# Mutations in a minibinder against a 2'-5' RNA ligase family protein

The target is a 2'-5' RNA ligase family protein from Bacillaceae.

Target sequence: MYAVIALFDATLEQKIKKIWEGLESNKISYYAQEVEDRVPHITIASYKEIPVKNFINEIEIFYKNKRQVQLDFQTIGSFVSTRTLFYSPTVTKELMDFHSNHHHHHQYFASYNKEEDSLYLPRKWVPHCTLANRLSQEKLQEAYSYCLEINEKIEGKINRIGLIKIDGSKCAPVIYSQSLIER

Starting binder sequence: GESAEEILARMEEQAAQAENPEELADVFSAFFQLIADRGLKDEVSLDELRQRLRDASPFGEEAFEDRWL

The predicted pose of the binder on its target:
Amino acid sequence: MYAVIALFDATLEQKIKKIWEGLESNKISYYAQEVEDRVPHITIASYKEIPVKNFINEIEIFYKNKRQVQLDFQTIGSFVSTRTLFYSPTVTKELMDFHSNHHHHHQYFASYNKEEDSLYLPRKWVPHCTLANRLSQEKLQEAYSYCLEINEKIEGKINRIGLIKIDGSKCAPVIYSQSLIER
Amino acid sequence: GESAEEILARMEEQAAQAENPEELADVFSAFFQLIADRGLKDEVSLDELRQRLRDASPFGEEAFEDRWL
Repeated sequence: MYAVIALFDATLEQKIKKIWEGLESNKISYYAQEVEDRVPHITIASYKEIPVKNFINEIEIFYKNKRQVQLDFQTIGSFVSTRTLFYSPTVTKELMDFHSNHHHHHQYFASYNKEEDSLYLPRKWVPHCTLANRLSQEKLQEAYSYCLEINEKIEGKINRIGLIKIDGSKCAPVIYSQSLIER
Repeated sequence: GESAEEILARMEEQAAQAENPEELADVFSAFFQLIADRGLKDEVSLDELRQRLRDASPFGEEAFEDRWL
């Protein structure tokens, strides 16, 4: 399986990693440790087995001239079915276009999407950066309370696109990444 | 308390009862948290935990893929 992920500037990435570390040190969640190379991100799309070399060429051509996207994380959300805690970015036109333009331009790969009802598809997308996943109800409440005490503004930019390979091993390597153009 | 092997045995029992990939993903998360909370991560590798879940359930491959998104 593969995923196209939006990656953050170094400052925002470190802010999220520090939150992950805080959840770990308080014995609330170990989400970041469940995968060795896990990095903060927003998932744009997920795919089954794709012709990966061809797909990398297509995303390279598409993204080489795409601009960075501002992110402002002022919302804490949760997916009910998976007891996921996440930051949701302000839903700007630029962010929504970034996602919809990916799927529209790469519509020939739509048959490789992970599932038909994926929350990463157009009209179903809830943009989010995961803080913890599959928590008990008690741990979910603790994680929410922990994040509410953070006084720091959580803002930055999507400045890169990445392709990760997911095969059920302890790692999901970024097998391709590309910088976006500064605004 | 409970040894790492006793925890893994309970995990395998619950994994065998999982009826879909979502239930198996919940089993993994619960037992990884238990192992980590007890300071047992050095005794049970992530690869060993994953392999035991794959051996105990037909849903192991699909359950682990979902953890990345």

All structures and effects on binding are computational predictions, not measurements.

## Gln33Leu

Binder Gln33, in helix 2, hydrogen-bonds to the target's Ile28 backbone and rests against its Tyr30. Predicted binding after Gln33Leu is greatly reduced, and the starting sequence remains the working design. No reliable complex emerges, possibly because leucine cannot supply the hydrogen bond.

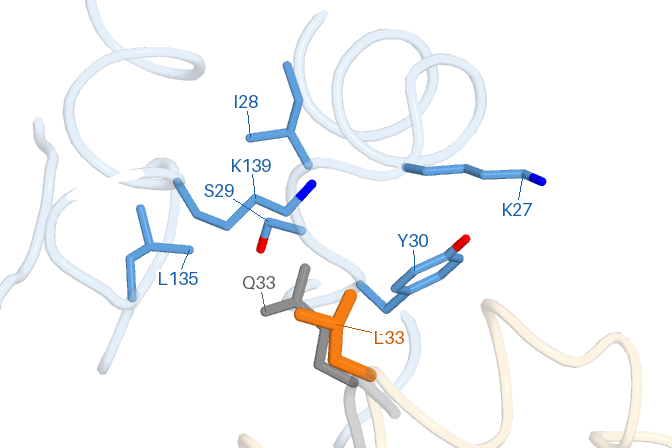
Gln33Leu is shown with the old side chain gray, the new one orange, and target residues including Ile28 and Tyr30 blue. Each close-up shows one of several predicted models, with close polar atoms joined by dashes; the description keeps to bonds found in a majority of the models.

## Ala25Ile/Leu46Gln/Arg54Lys/Leu69Glu

Binder Ala25 (helix 2) touches target Arg134, while Leu46 and Arg54 (helix 3) meet target Glu34, Lys170 and Gly168. The terminal Leu69 contacts target Met1, Thr43, Ser46 and Tyr120. Relative to the working design, these mutations make a far poorer predicted binder and are discarded. The binder cannot be placed with confidence, and no single cause is identifiable.

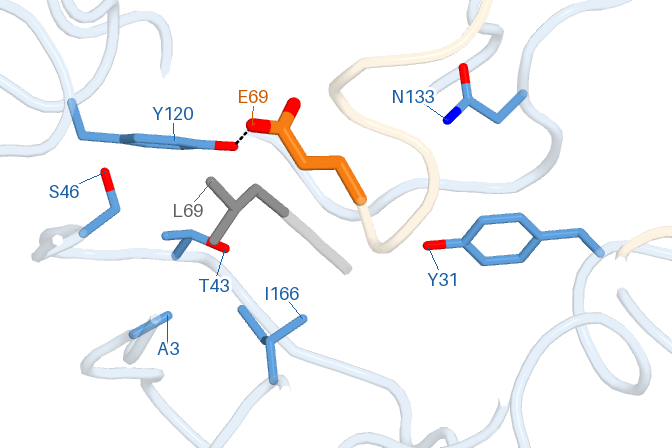
Leu69Glu is shown with target Thr43, Ser46 and Tyr120.

## Phe28His/Phe32Tyr/Lys41Thr/Arg50Val

The two helix 2 phenylalanines cover target Tyr30, Gln33 and Glu34. Binder loop residue Lys41 hydrogen-bonds to target Gln33, and helix 3 Arg50 to the backbone of target Glu34 and Ser169. The variant greatly underperforms the working design in modelled binding and is dropped. Its placement is uncertain, perhaps because nonpolar packing and hydrogen bonding are disturbed together.

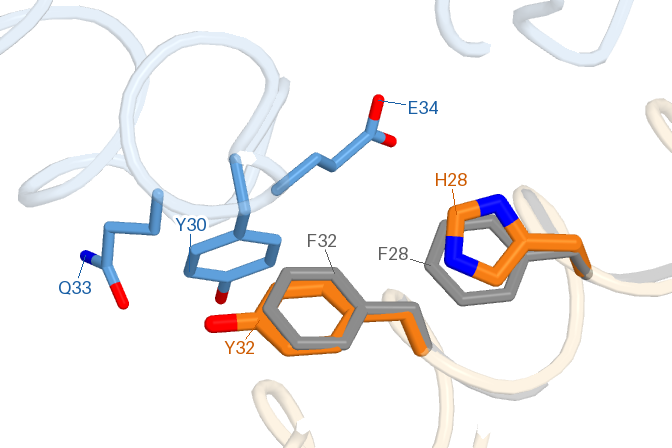
Phe32Tyr and Phe28His are overlaid on the earlier pose beside target Tyr30, Gln33 and Glu34.

## Gly39Asp/Arg50Lys

Binder loop residue Gly39 has no persistent target contact, whereas Arg50 bonds to the backbone of target Glu34 and Ser169. Predicted binding after Gly39Asp/Arg50Lys is improved, and this becomes the working design. Asp39 forms a salt bridge with target Lys27, and Lys50 preserves both backbone bonds. Binder Asp37 gains a bridge to target Lys139, while binder Asp47 loses one to target Lys170. Better charge pairing may explain the gain, although neither mutation is isolated.

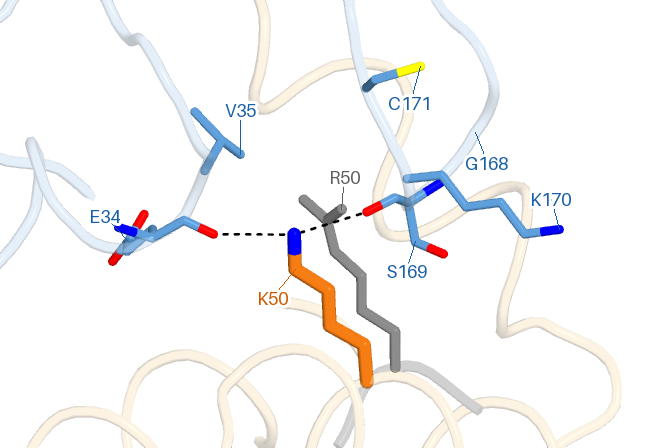
Arg50Lys is shown with target Glu34, Ser169 and Lys170.

## Ala36Gly

Binder Ala36, in helix 2, lies against target Tyr30. Ala36Gly yields a predicted binder about equivalent to the working design and is not adopted. The binder backbone at positions 36 and 37 now hydrogen-bonds to that tyrosine, plausibly offsetting the lost methyl contact.

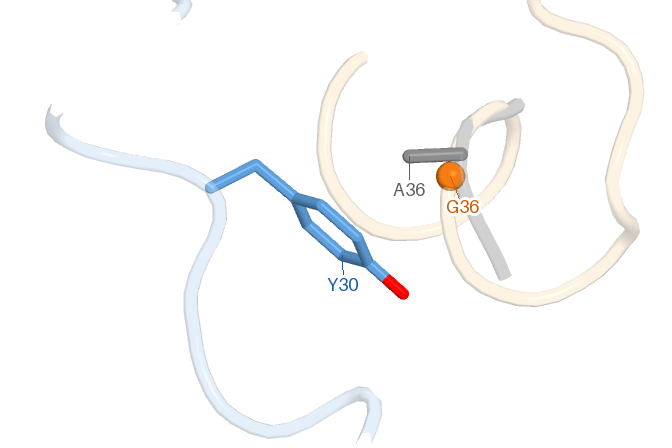
Ala36Gly is shown beside target Tyr30.

## Ala36Gly/Asp37Glu

Both helix 2 residues touch target Tyr30. Asp37 also hydrogen-bonds to it and to target Lys27, and pairs with target Lys139. Computed binding falls far below that of the working design, which is retained. Glu37 keeps the lysine contacts but loses the tyrosine, which Gly36 only grazes. Loosening both holds on this ring is the likely cost.

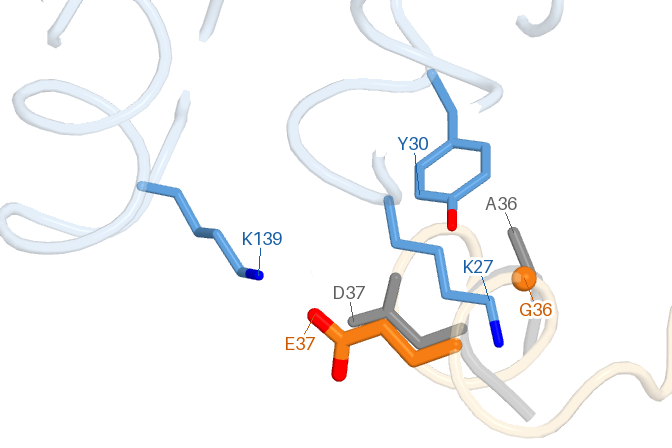
Asp37Glu and Ala36Gly are shown with target Lys27, Tyr30 and Lys139.

## Asp37Glu

Here only binder Asp37, which contacts target Lys27, Tyr30 and Lys139, is lengthened. Predicted binding after Asp37Glu is reduced, so aspartate stays. Glutamate preserves the salt bridge and ring packing but loses both hydrogen bonds, suggesting that reach matters as well as charge. The penalty is smaller than when Ala36Gly accompanies it.

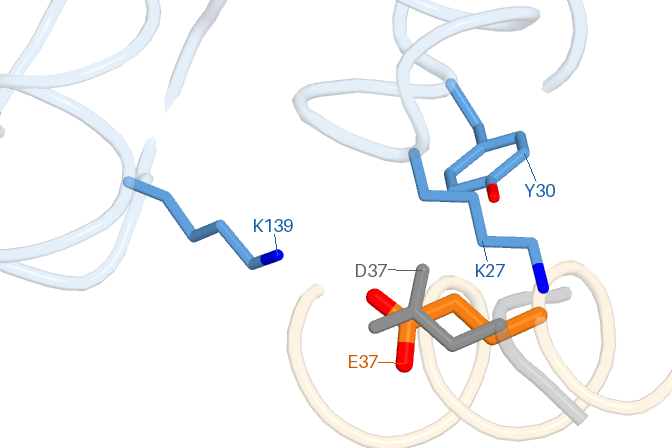
Asp37Glu is shown with target Lys27, Tyr30 and Lys139.

## Glu22Asp/Ser29Val/Ala36Gly/Arg67Ile

In helix 2, Glu22 pairs with target Arg134, Ser29 skims target Glu34, Asn133 and Arg134, and Ala36 touches target Tyr30. Helix 4 Arg67 pairs with target Glu34 and bonds through its backbone to target Arg38, but lies near the like-charged Arg134. These mutations make a better predicted binder than the working design, and all four are carried forward.

Val29 packs against target Glu34 and Arg134, and the Gly36 backbone bonds to target Tyr30. Binder Asp22 keeps its predecessor's contacts, while Ile67 retains only the backbone bond. Fuller packing and relief of charge repulsion may both contribute, but their effects cannot be separated.

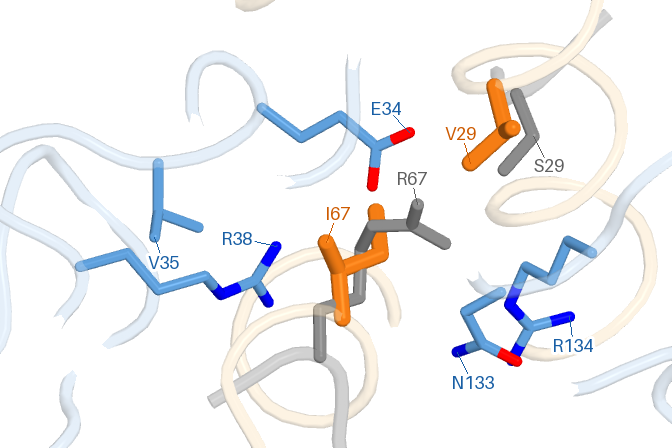
Arg67Ile and Ser29Val are shown with target Glu34, Arg38 and Arg134.

## Gln33Arg/Asp39Glu

Binder Gln33 engages target Ile28 and Tyr30, and binder Asp39 pairs with target Lys27. The variant underperforms the working design in predicted binding and is set aside. Glu39 keeps its bridge, but Arg33 loses the Ile28 backbone bond, and binder Asp37 no longer pairs with target Lys139. Together with Gln33Leu, this suggests that glutamine's amide suits the site, though Glu39 may share responsibility.

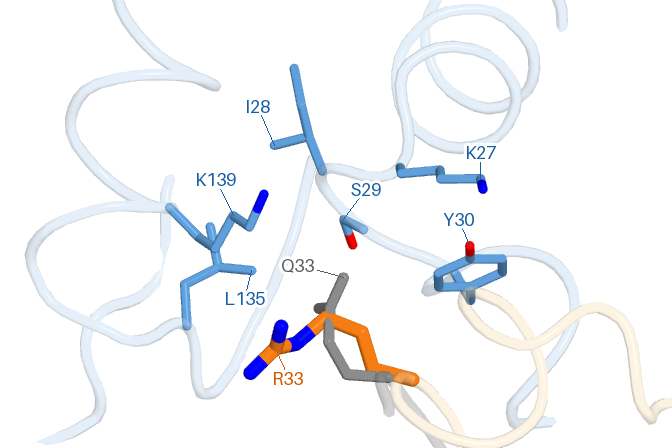
Gln33Arg is shown with target Ile28, Tyr30 and Lys139.

## Phe32Leu/Asp37Leu/Leu46Glu/Arg54Met

Binder Phe32 and Asp37 both contact target Tyr30. Binder Leu46 touches target Glu34 and Val35, and binder Arg54 bonds to the backbone of target Gly168 and Ser169. Modelled binding after these mutations is sharply reduced, and none is kept. No dependable binding mode appears. Lost hydrogen-bonding groups and a new acid near target Glu34 are possible causes.

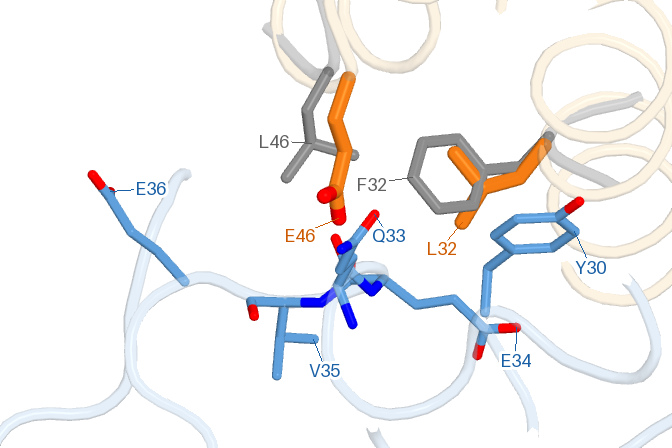
Phe32Leu and Leu46Glu are overlaid on the earlier pose beside target Tyr30, Glu34 and Val35.

## Asp22Glu/Val29Ser/Phe32Tyr/Ile67Leu

Binder Asp22 and Val29 contact target Arg134, binder Val29 and Phe32 cover target Glu34, and the Ile67 backbone bonds to target Arg38. Relative to the working design, these mutations make a poorer predicted binder and are rejected. Glu22 loses the salt bridge and Ser29 the Glu34 packing, which may outweigh a new bond from Tyr32 to the target's Gln33 backbone. Leu67 keeps its backbone bond.

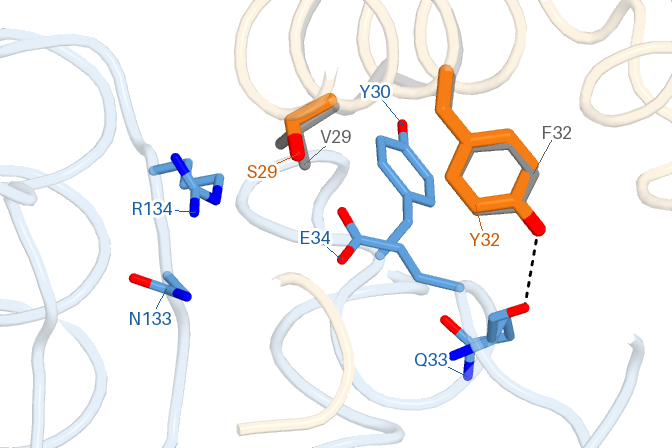
Phe32Tyr and Val29Ser are shown with target Gln33, Glu34 and Arg134.

## Lys41Leu

Binder Lys41 now pairs with target Glu24 and leans on target Tyr30. The variant's predicted binding parallels that of the working design, which is kept. Leucine maintains the ring contact without the charge, suggesting that the salt bridge is dispensable.

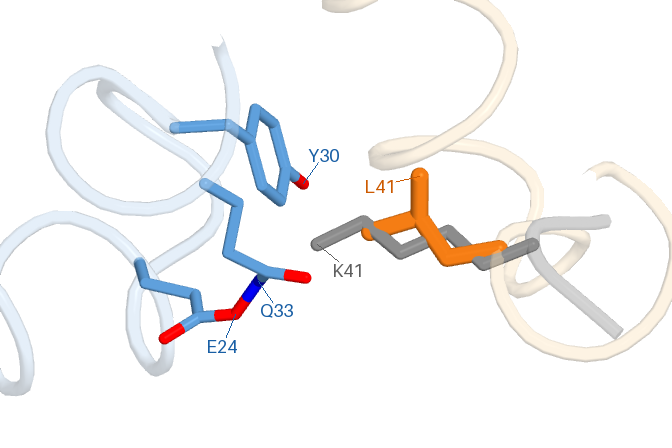
Lys41Leu is shown with target Glu24, Tyr30 and Gln33.

## Lys41Pro

Proline replaces the same loop lysine, which contacts target Glu24 and Tyr30. Expected binding after Lys41Pro is greatly reduced, so lysine stays. Unlike leucine, proline makes no lasting target contact. Lost tyrosine packing or a constrained loop backbone could account for the difference.

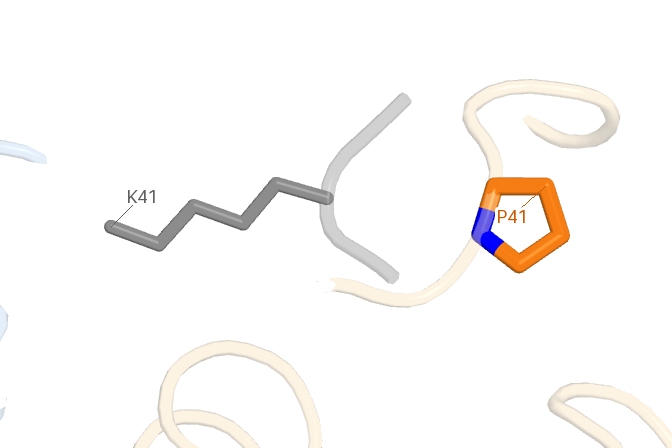
Lys41Pro is shown with the old binder overlaid on the new pose and no target residue near enough to draw.

## Leu69Gln

The binder's terminal Leu69 rests against target Met1, Ala3 and Ile166. Leu69Gln makes a roughly equivalent predicted binder, leaving the working design unchanged. Gln69 exchanges that packing for a backbone hydrogen bond to target Tyr31, so the terminus appears adaptable.

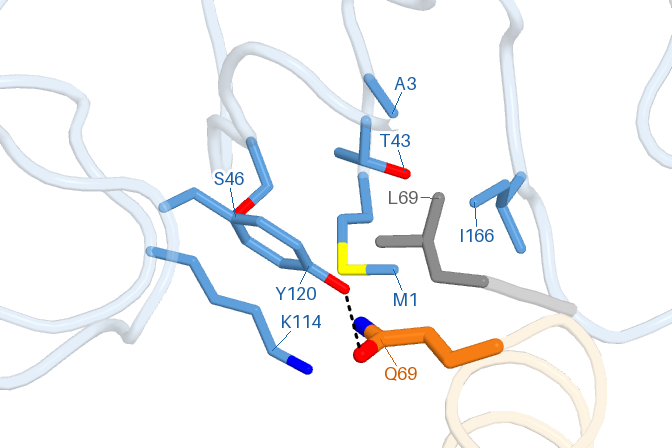
Leu69Gln is shown with target Met1, Ala3 and Ile166.

## Trp68Ala

Binder Trp68, in helix 4, contacts target Val35, His41, Ile164, Ile166 and Ala172, and its backbone bonds to target Arg38. The variant outperforms the working design in predicted binding and replaces it. Ala68 touches only target Ile166, so local contacts do not explain the gain. Binder Leu46 and Asp47 regain target Lys170, hinting that removing the bulky ring lets helix 3 settle more favorably.

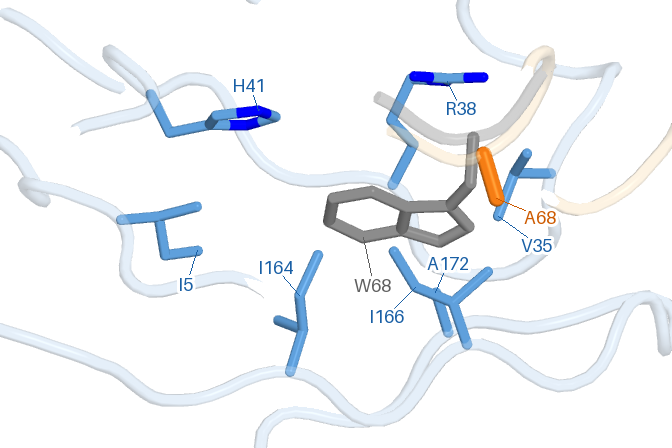
Trp68Ala is shown with target Val35, His41, Ile164 and Ile166.

## Asp22Lys/Arg54Thr/Ile67Gln/Leu69Gln

Binder Asp22, Arg54 and Ile67 make polar contacts with target Arg134, Gly168 and Arg38, respectively. Binder Leu69 touches target Met1, Ser46, Tyr120 and Ile166. Predicted binding after these mutations is greatly reduced, and they are discarded. The complex is too uncertain to interpret, though a lysine facing target Arg134 would plausibly turn attraction into repulsion.

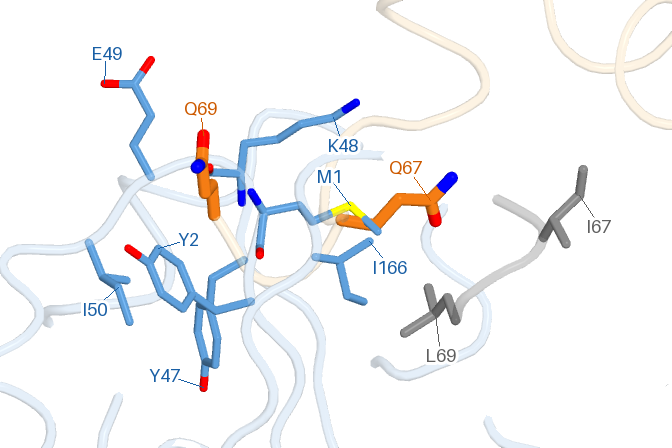
Leu69Gln and Ile67Gln are overlaid on the earlier pose beside target Met1, Tyr47 and Ile166.

## Final design and interface preferences

The best design carries Glu22Asp/Ser29Val/Ala36Gly/Gly39Asp/Arg50Lys/Arg67Ile/Trp68Ala. It has a confidently modelled interface and far better predicted binding than the starting design.

Final binder sequence: GESAEEILARMEEQAAQAENPDELADVFVAFFQLIGDRDLKDEVSLDELKQRLRDASPFGEEAFEDIAL

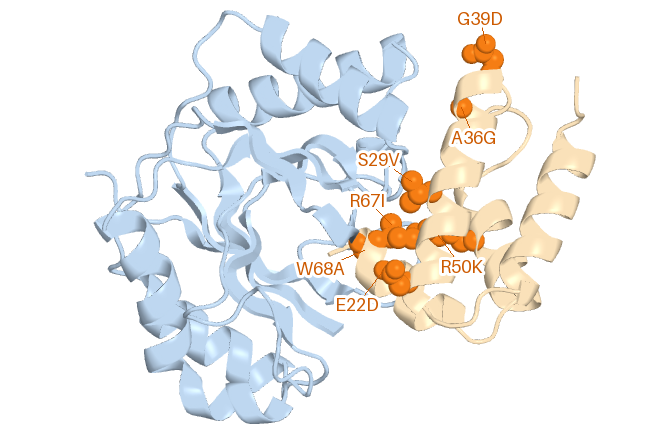
The final complex is shown with the target pale blue, the binder pale orange, and side chains differing from the start as orange spheres.

The predictions favor an interface carried by binder helix 2 and the following loop. Aspartates at positions 22, 26, 37 and 39 meet the target's basic Arg134, Arg83, Lys139 and Lys27. Nonpolar side chains at 28, 29 and 32 cover the surface around target Tyr30 and Glu34, while binder Gln33 bonds to the target backbone. Position 36 accepts alanine or glycine, and position 41 accepts lysine or leucine against target Tyr30.

On helix 3, the favored designs place basic hydrogen-bond donors at 50 and 54 by the backbone of target Ser169 and Gly168, with binder Leu46 and Asp47 beside target Lys170. Near the C terminus, isoleucine serves at 67, alanine is preferred to tryptophan at 68, and 69 tolerates glutamine. The predictions disfavor leucine at 33, a longer acid at 37, proline at 41, and most simultaneous replacements of several established contacts.